Minibinder mutations against a Nudix hydrolase domain-containing protein

The site on this Nudix hydrolase domain-containing protein from Gammaproteobacteria posed a mixed chemical problem. Its strands and loops placed aromatic and aliphatic side chains beside acidic groups and polar backbone, so a helical binder had to cover nonpolar surface while replacing the hydrogen bonds that polar groups would otherwise make with water.

Target sequence: MGLSNQQAITKNVDSESFTGCKLALIFEHKLVVYLRDDKTNIPFPNQWDFPGGGREGKESAQECVLRELHEEFDIALPIERLIYKQRGINQTANGHSYFFVAYITQTELDAINFGSEGQYWQLMTIADYLAHPAAIAPLKQRLQQFLATN

Starting binder sequence: SSALRREVRQLIQELAGLTHELGINMAEELKELRREVKSMNDDELEAARADLIRMVREAEAELARRQ

Co-folded model of the target and the binder:
């Protein structure tokens, strides 16, 4: 590896092909999660999702996930706050996505201004998310991969 | 004020969770309210806050009756 592990996570370089990104955003062992709309013709209706979304333009995976976090939750994090980066099959199994992890502070949590995509957000402990029948199963698997190595 | 707007947003968030637990579908109405809050003046925010507090208390009471 030509870069340190932290440098590889935070450096804004060309990423392998991807269609989107997801972020496990953690405050004191709790995830920031949101409930997807209960609509017929969307993936994972009425299920608990992580911040993230689809790639726009030629943005890197880091630019993608931080843009989505800002749009959906009004949190602006510098790229150095990303502590985990993993490419894998996206949750609809039709392409690849990057999975990231970041921790936030109480001040950042208190500043959340949730957008209009989704029903509402909440904190959910990692244990509750992994056990929750309406939590998106591919995200459970990716979160478990992070927990096994960190 | 920014503090008042934040409080109103938090109440909307709380009401969304309560109504979801009750099986009452208010998701679209609450999304529209979240959009409207962005442009409310302080008088409108105070009125919204009062209404939201009442609705949250009513939803909590209904959940308690179902327990």
């Amino acid at each position: 590896m030509g870069l340190s592990n932290q440098q590889a996570i935070t450096k804004n370089v060309d990423s392998e092909s991807f269609t989107g990104c997801k972020l496990a955003l953690i405050f004191e062992h709790k995830l920031v999660v949101y409930l997807r709309d209960d609509k017929t013709n969307i993936p994972f209706p009425n299920q608990w999702d992580f911040p993230g979304g689809g790639r726009e333009g030629k943005e890197s995976a880091q630019e993608c996930v931080l843009r989505e976090l800002h749009e959906e939750f009004d949190i602006a994090l510098p790229i150095e706050r990303l502590i985990y980066k993993q490419r894998g099959i996206n949750q609809t199994a039709n392409g690849h996505s990057y999975f990231f992890v970041a921790y936030i502070t109480q001040t950042e949590l208190d500043a959340i201004n949730f957008g209009s995509e989704g029903q509402y957000w909440q904190l959910m402990t990692i244990a509750d998310y992994l056990a929750h029948p309406a939590a998106i199963a591919p995200l459970k698997q990716r979160l478990q991969q992070f927990l096994a190595t960190n | 004020s920014s503090a008042l707007r934040r409080e109103v947003r938090q109440l909307i968030q709380e009401l969304a969770g309560l109504t979801h637990e009750l099986g009452i579908n208010m998701a679209e109405e609450l999304k529209e309210l979240r959009r409207e809050v962005k442009s409310m003046n302080d008088d409108e925010l105070e009125a919204a806050r009062a209404d939201l507090i009442r609705m949250v208390r009513e939803a909590e009471a209904e959940l308690a009756r179902r327990q």

All structures and binding effects described here were predicted by computation and are not experimental observations. Each mutant was made from, and compared with, the best design at that point, called the parent. Mutations always refer to the binder.

1. A16->V ranked far worse than the parent. A16, on helix 1, had rested against target Y120, and with valine the binder could not be placed reliably. The branched side chain probably needed more room than the tyrosine ring left.

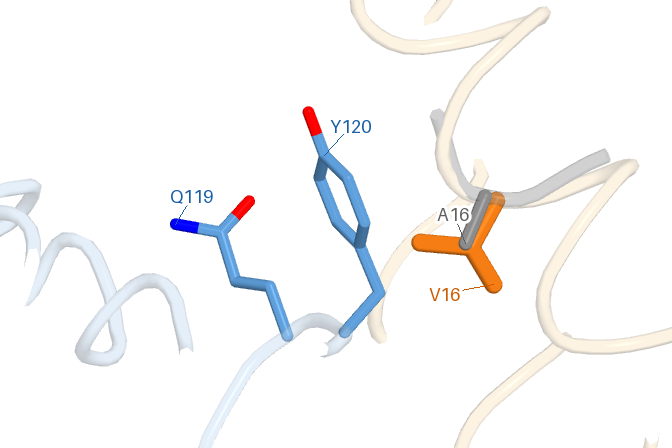
A16->V near target Q119 and Y120, with the old side chain in gray, the new one in orange and target residues in blue. In every panel, a dashed line is a polar contact in that particular model; only those that persist from model to model count as bonds in the text.

2. Q13->W + H20->L was strongly disfavored by the calculation. On helix 1 of the parent, Q13 lay against target W121, and H20 against target L35 and Y120. The mutant had no dependable binding geometry, and the effects of its two hydrophobic replacements could not be separated.

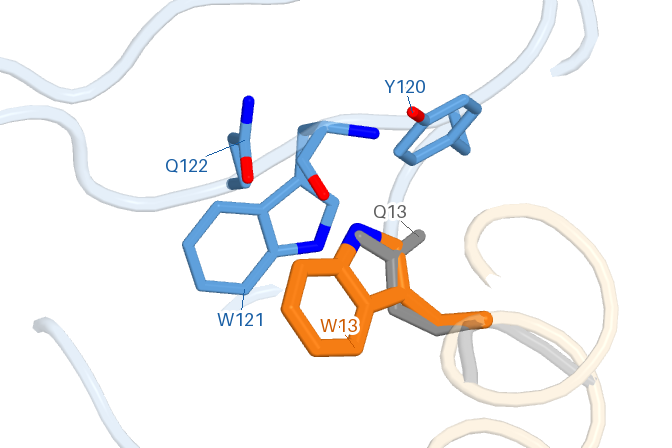
Q13->W near target Y120, W121 and Q122, with the mutant laid onto the parent's pose.

3. With Q13->F alone, predicted affinity decreased sharply. Glutamine had contacted target W121, whereas phenylalanine yielded no convincing complex. An aromatic neighbor does not guarantee useful stacking, and the ring may have been too bulky or too nonpolar for this spot.

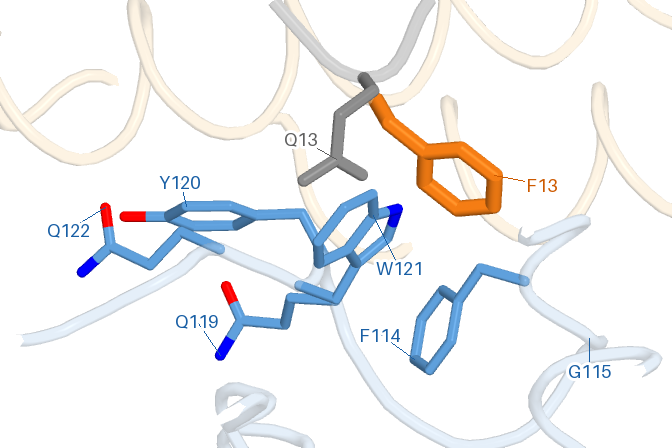
Q13->F among target F114, G115 and Q119 through Q122.

4. Q10->R + E32->R ranked about level with the parent, which was retained. Neither position 10 on helix 1 nor position 32 on helix 2 kept up a target contact before or after, consistent with the added positive charge making little difference.

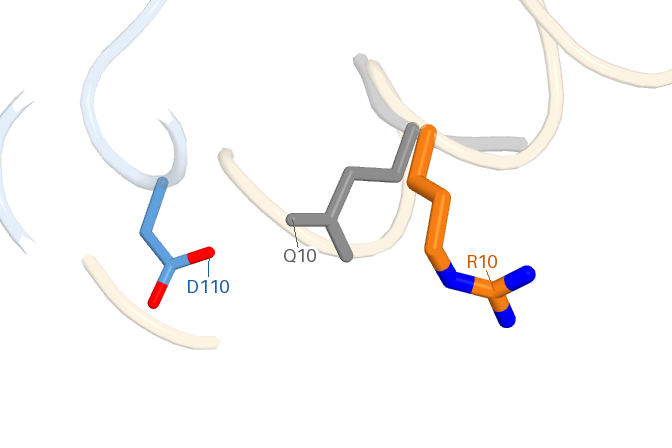
Q10->R shown with target D110.

5. G17->F + K31->Q was predicted to bind much more weakly. G17, on helix 1, had only grazed target Y120. K31, on helix 2, had formed a salt bridge with target D37 and leaned on target S116 and G118, close to the like charge of target K39. No reliable pose remained, which could reflect crowding by the new ring, loss of the charge pair, or both.

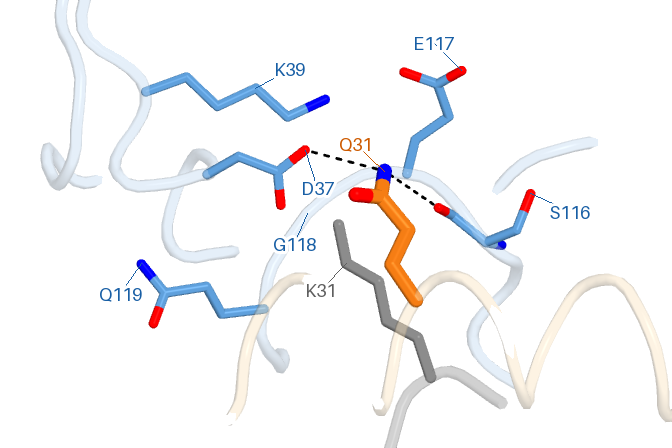
K31->Q beside target D37, K39 and S116 through Q119.

6. R9->G left predicted affinity essentially unchanged and was not kept. Removing this helix 1 side chain cost its hydrogen bond and packing with target N113. Elsewhere, binder R35 gained contact with target S116, while binder K31 lost contact with target G118. The N113 interaction therefore seemed dispensable, or at least replaceable.

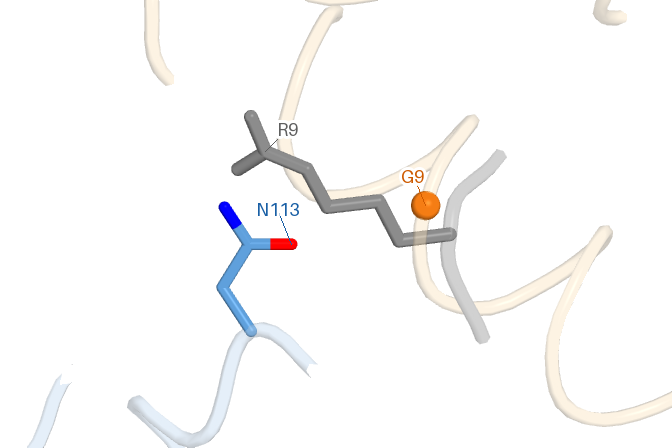
R9->G next to target N113.

7. A27->V was predicted to bind more tightly and became the parent. Both residues at this helix 2 position sat against target Q119, and valine's extra methyl groups plausibly filled the space more completely. The gain came even though binder K31 stopped packing against target S116 and G118.

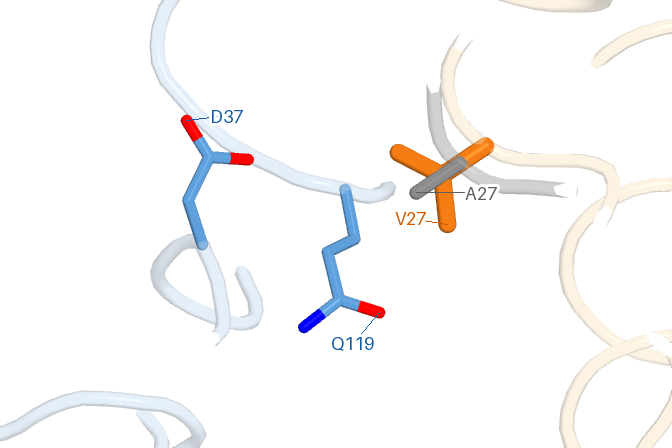
A27->V with target D37 and Q119.

8. R6->M + R9->L was inferior by the score. On helix 1, R6 had skimmed target D110 and A111, and methionine settled against A111. Leucine, however, lost the hydrogen bond from position 9 to target N113 and scarcely reached that residue. Since glycine had been tolerated there, the lost bond alone did not explain the decline.

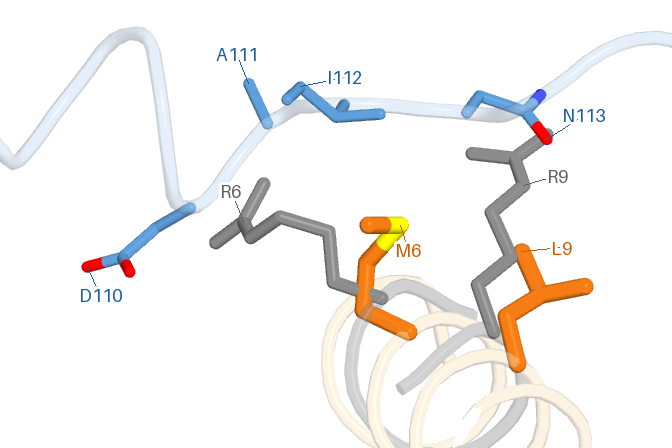
R6->M + R9->L alongside target D110, A111, I112 and N113.

9. R6->M + K31->Q ranked far below the parent. R6 had been marginal to the interface, but K31 had paired with target D37 and donated a hydrogen bond to the backbone of target S116. The mutant's placement was uncertain. Because M6 had been compatible with a defined complex in mutant 8, suspicion fell on the loss of lysine, although this pair did not isolate it.

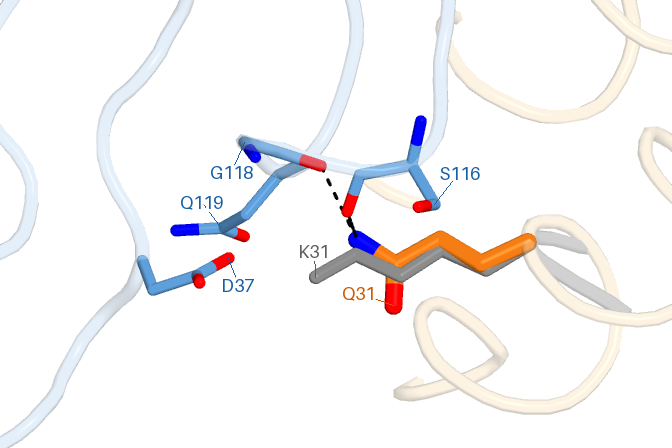
K31->Q near target D37, S116, G118 and Q119.

10. E46->A made no appreciable difference to the ranking and was not carried forward. This helix 3 position had no persistent contact with the target as either glutamate or alanine.

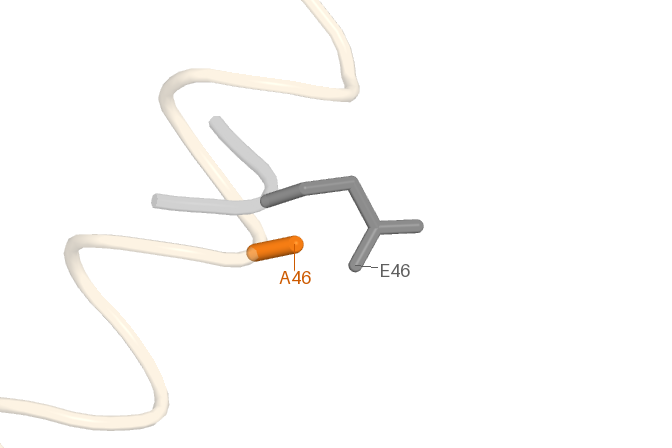
E46->A, with no target residue close enough to draw.

11. Predicted affinity decreased with H20->F. Histidine had touched both L35 and Y120 of the target, while phenylalanine kept only L35. The smaller, polar ring apparently fitted this pair better than a purely hydrophobic one.

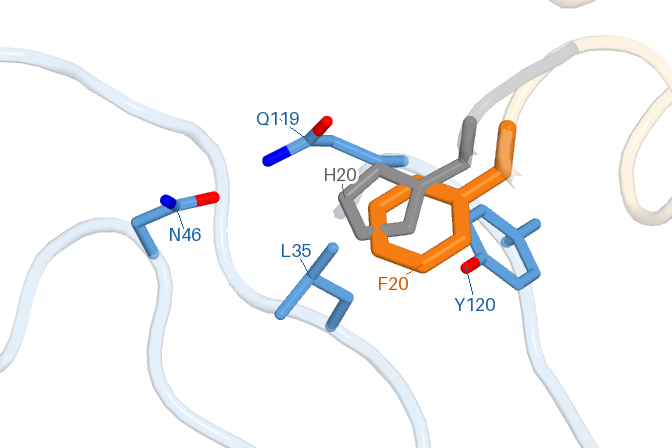
H20->F with target L35, N46, Q119 and Y120.

12. Q10->K was neither favored nor disfavored, and the parent stayed. Glutamine had brushed target D110, and lysine formed a salt bridge with it. Such a pair at the edge of an interface may barely repay the cost of shedding water and ordering a flexible side chain.

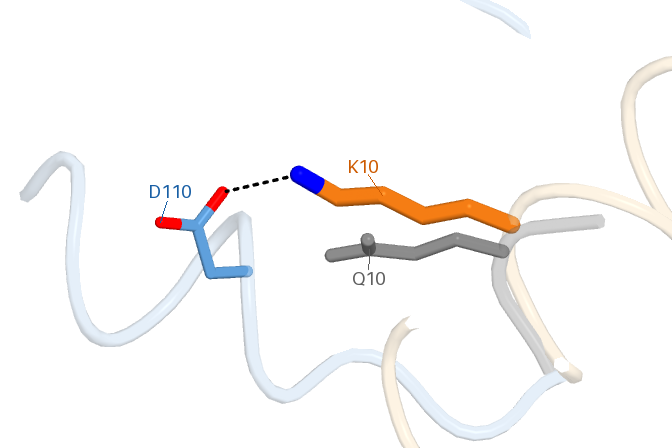
Q10->K beside target D110.

13. R9->H + H20->Y ranked worse. H9 still lay against target N113 but lacked arginine's hydrogen bond, and Y20 preserved the contacts with target L35 and Y120. A poorer fit of the larger ring would agree with mutant 11, though neither mutation could be blamed individually.

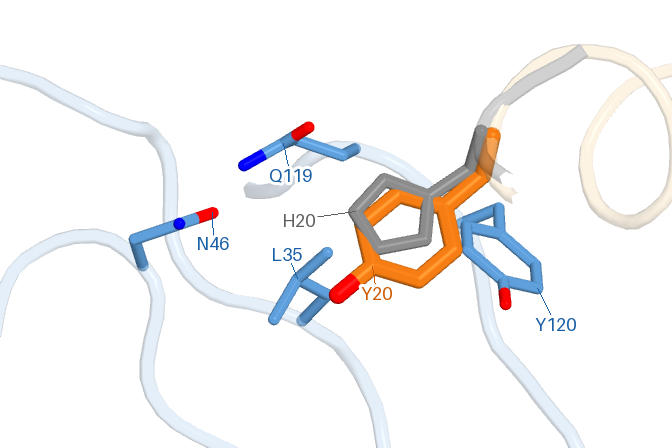
H20->Y with target L35, N46, Q119 and Y120.

14. With Q10->K + Q13->N, predicted affinity increased greatly, and both mutations joined V27 in the parent. Position 10 went from a faint contact with target D110 to no lasting contact. N13 kept glutamine's packing against target W121 and the hydrogen bond to its backbone, but dropped a further hydrogen bond to that residue. As Q10->K alone had been neutral, asparagine was the likelier source of the gain, possibly with help from lysine. The contacts did not explain the improvement, though a shorter amide might hold the backbone with less strain.

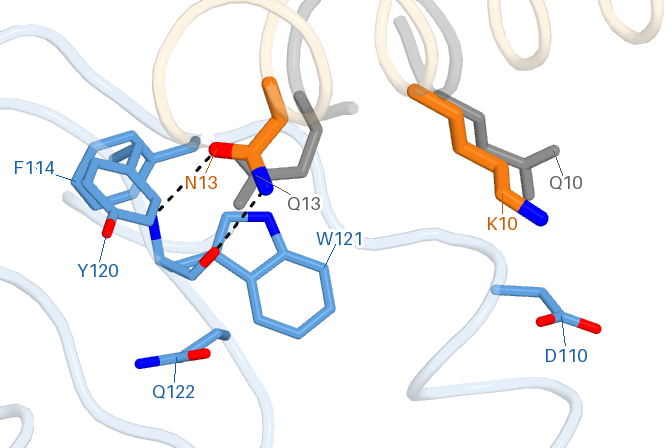
Q10->K + Q13->N with target D110, F114, Y120, W121 and Q122.

15. The calculation heavily disfavored H20->M + K31->L. It replaced both the ring lying against target L35 and Y120 and the amine bonded to target D37 and the S116 backbone. No trustworthy complex emerged, and either loss could have contributed.

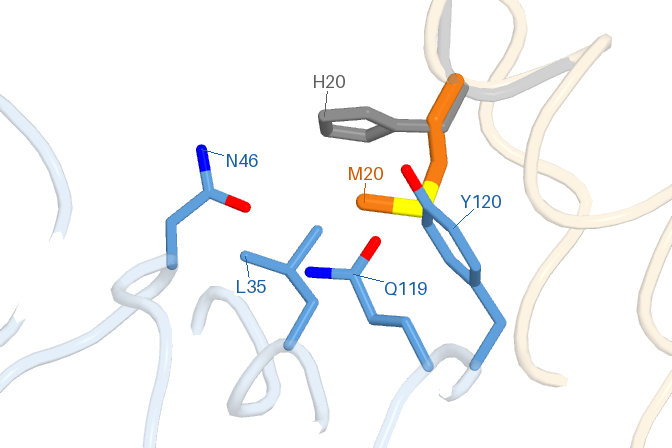
H20->M near target L35, N46, Q119 and Y120, with the mutant superimposed on the parent's pose.

16. R6->I + N13->W was far inferior by the score. R6 had only lightly touched target D110 and A111, whereas N13 had packed against target W121 and bonded to its backbone. The binder could no longer be positioned with confidence. This matched the earlier aromatic replacements at position 13, although an effect of isoleucine was not excluded.

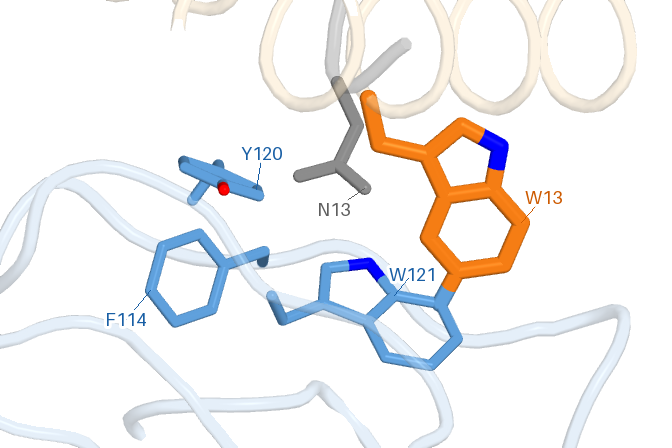
N13->W among target F114, Y120 and W121.

17. K31->I was predicted to bind far more weakly. Lysine's salt bridge to target D37 and hydrogen bond to the target S116 backbone gave way to glancing contacts with target D37, S116 and G118. This single mutation suggested that lysine's reach and charged tip mattered, in keeping with the mutants carrying glutamine or leucine there.

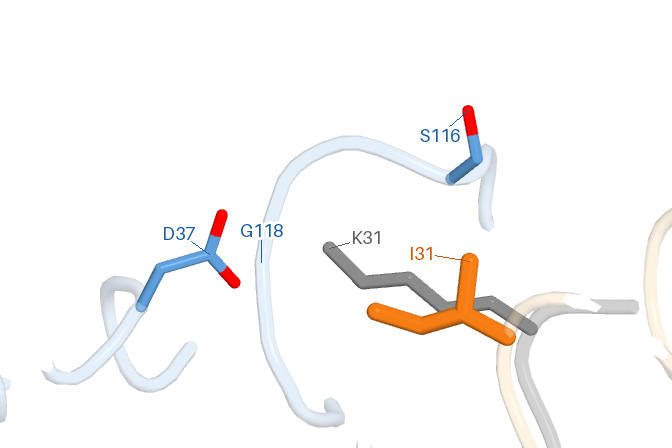
K31->I near target D37, S116 and G118.

The best design overall was mutant 14, which carried Q10->K + Q13->N + A27->V. It ranked far better than the starting binder, and its interface was predicted with confidence.

Final binder sequence: SSALRREVRKLINELAGLTHELGINMVEELKELRREVKSMNDDELEAARADLIRMVREAEAELARRQ

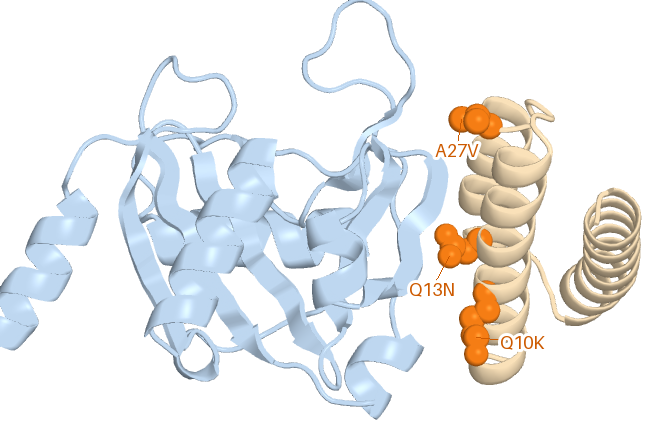
The whole final complex, with the target in pale blue, the binder in pale orange and the side chains changed from the start as orange spheres.

The predictions favored a binder that combined well-placed polar groups with compact packing along helices 1 and 2. Its polar anchors were a short amide, N13, at the backbone of target W121, and a long cation, K31, reaching target D37 and the S116 backbone. Binder R34 lay against target F114 and hydrogen-bonded to the backbone of target G115 and Q119, but was never varied. For packing, the preferred residues were a small alanine at 16 against target Y120, histidine at 20 against target L35 and Y120, and a modestly larger hydrophobe, valine, at 27 against target Q119.

The calculation disfavored designs with aromatics at 13, valine at 16, larger rings at 20 or an uncharged residue at 31. It was largely indifferent to removing the side chain at 9, adding a salt bridge at 10, or changing charge away from the interface.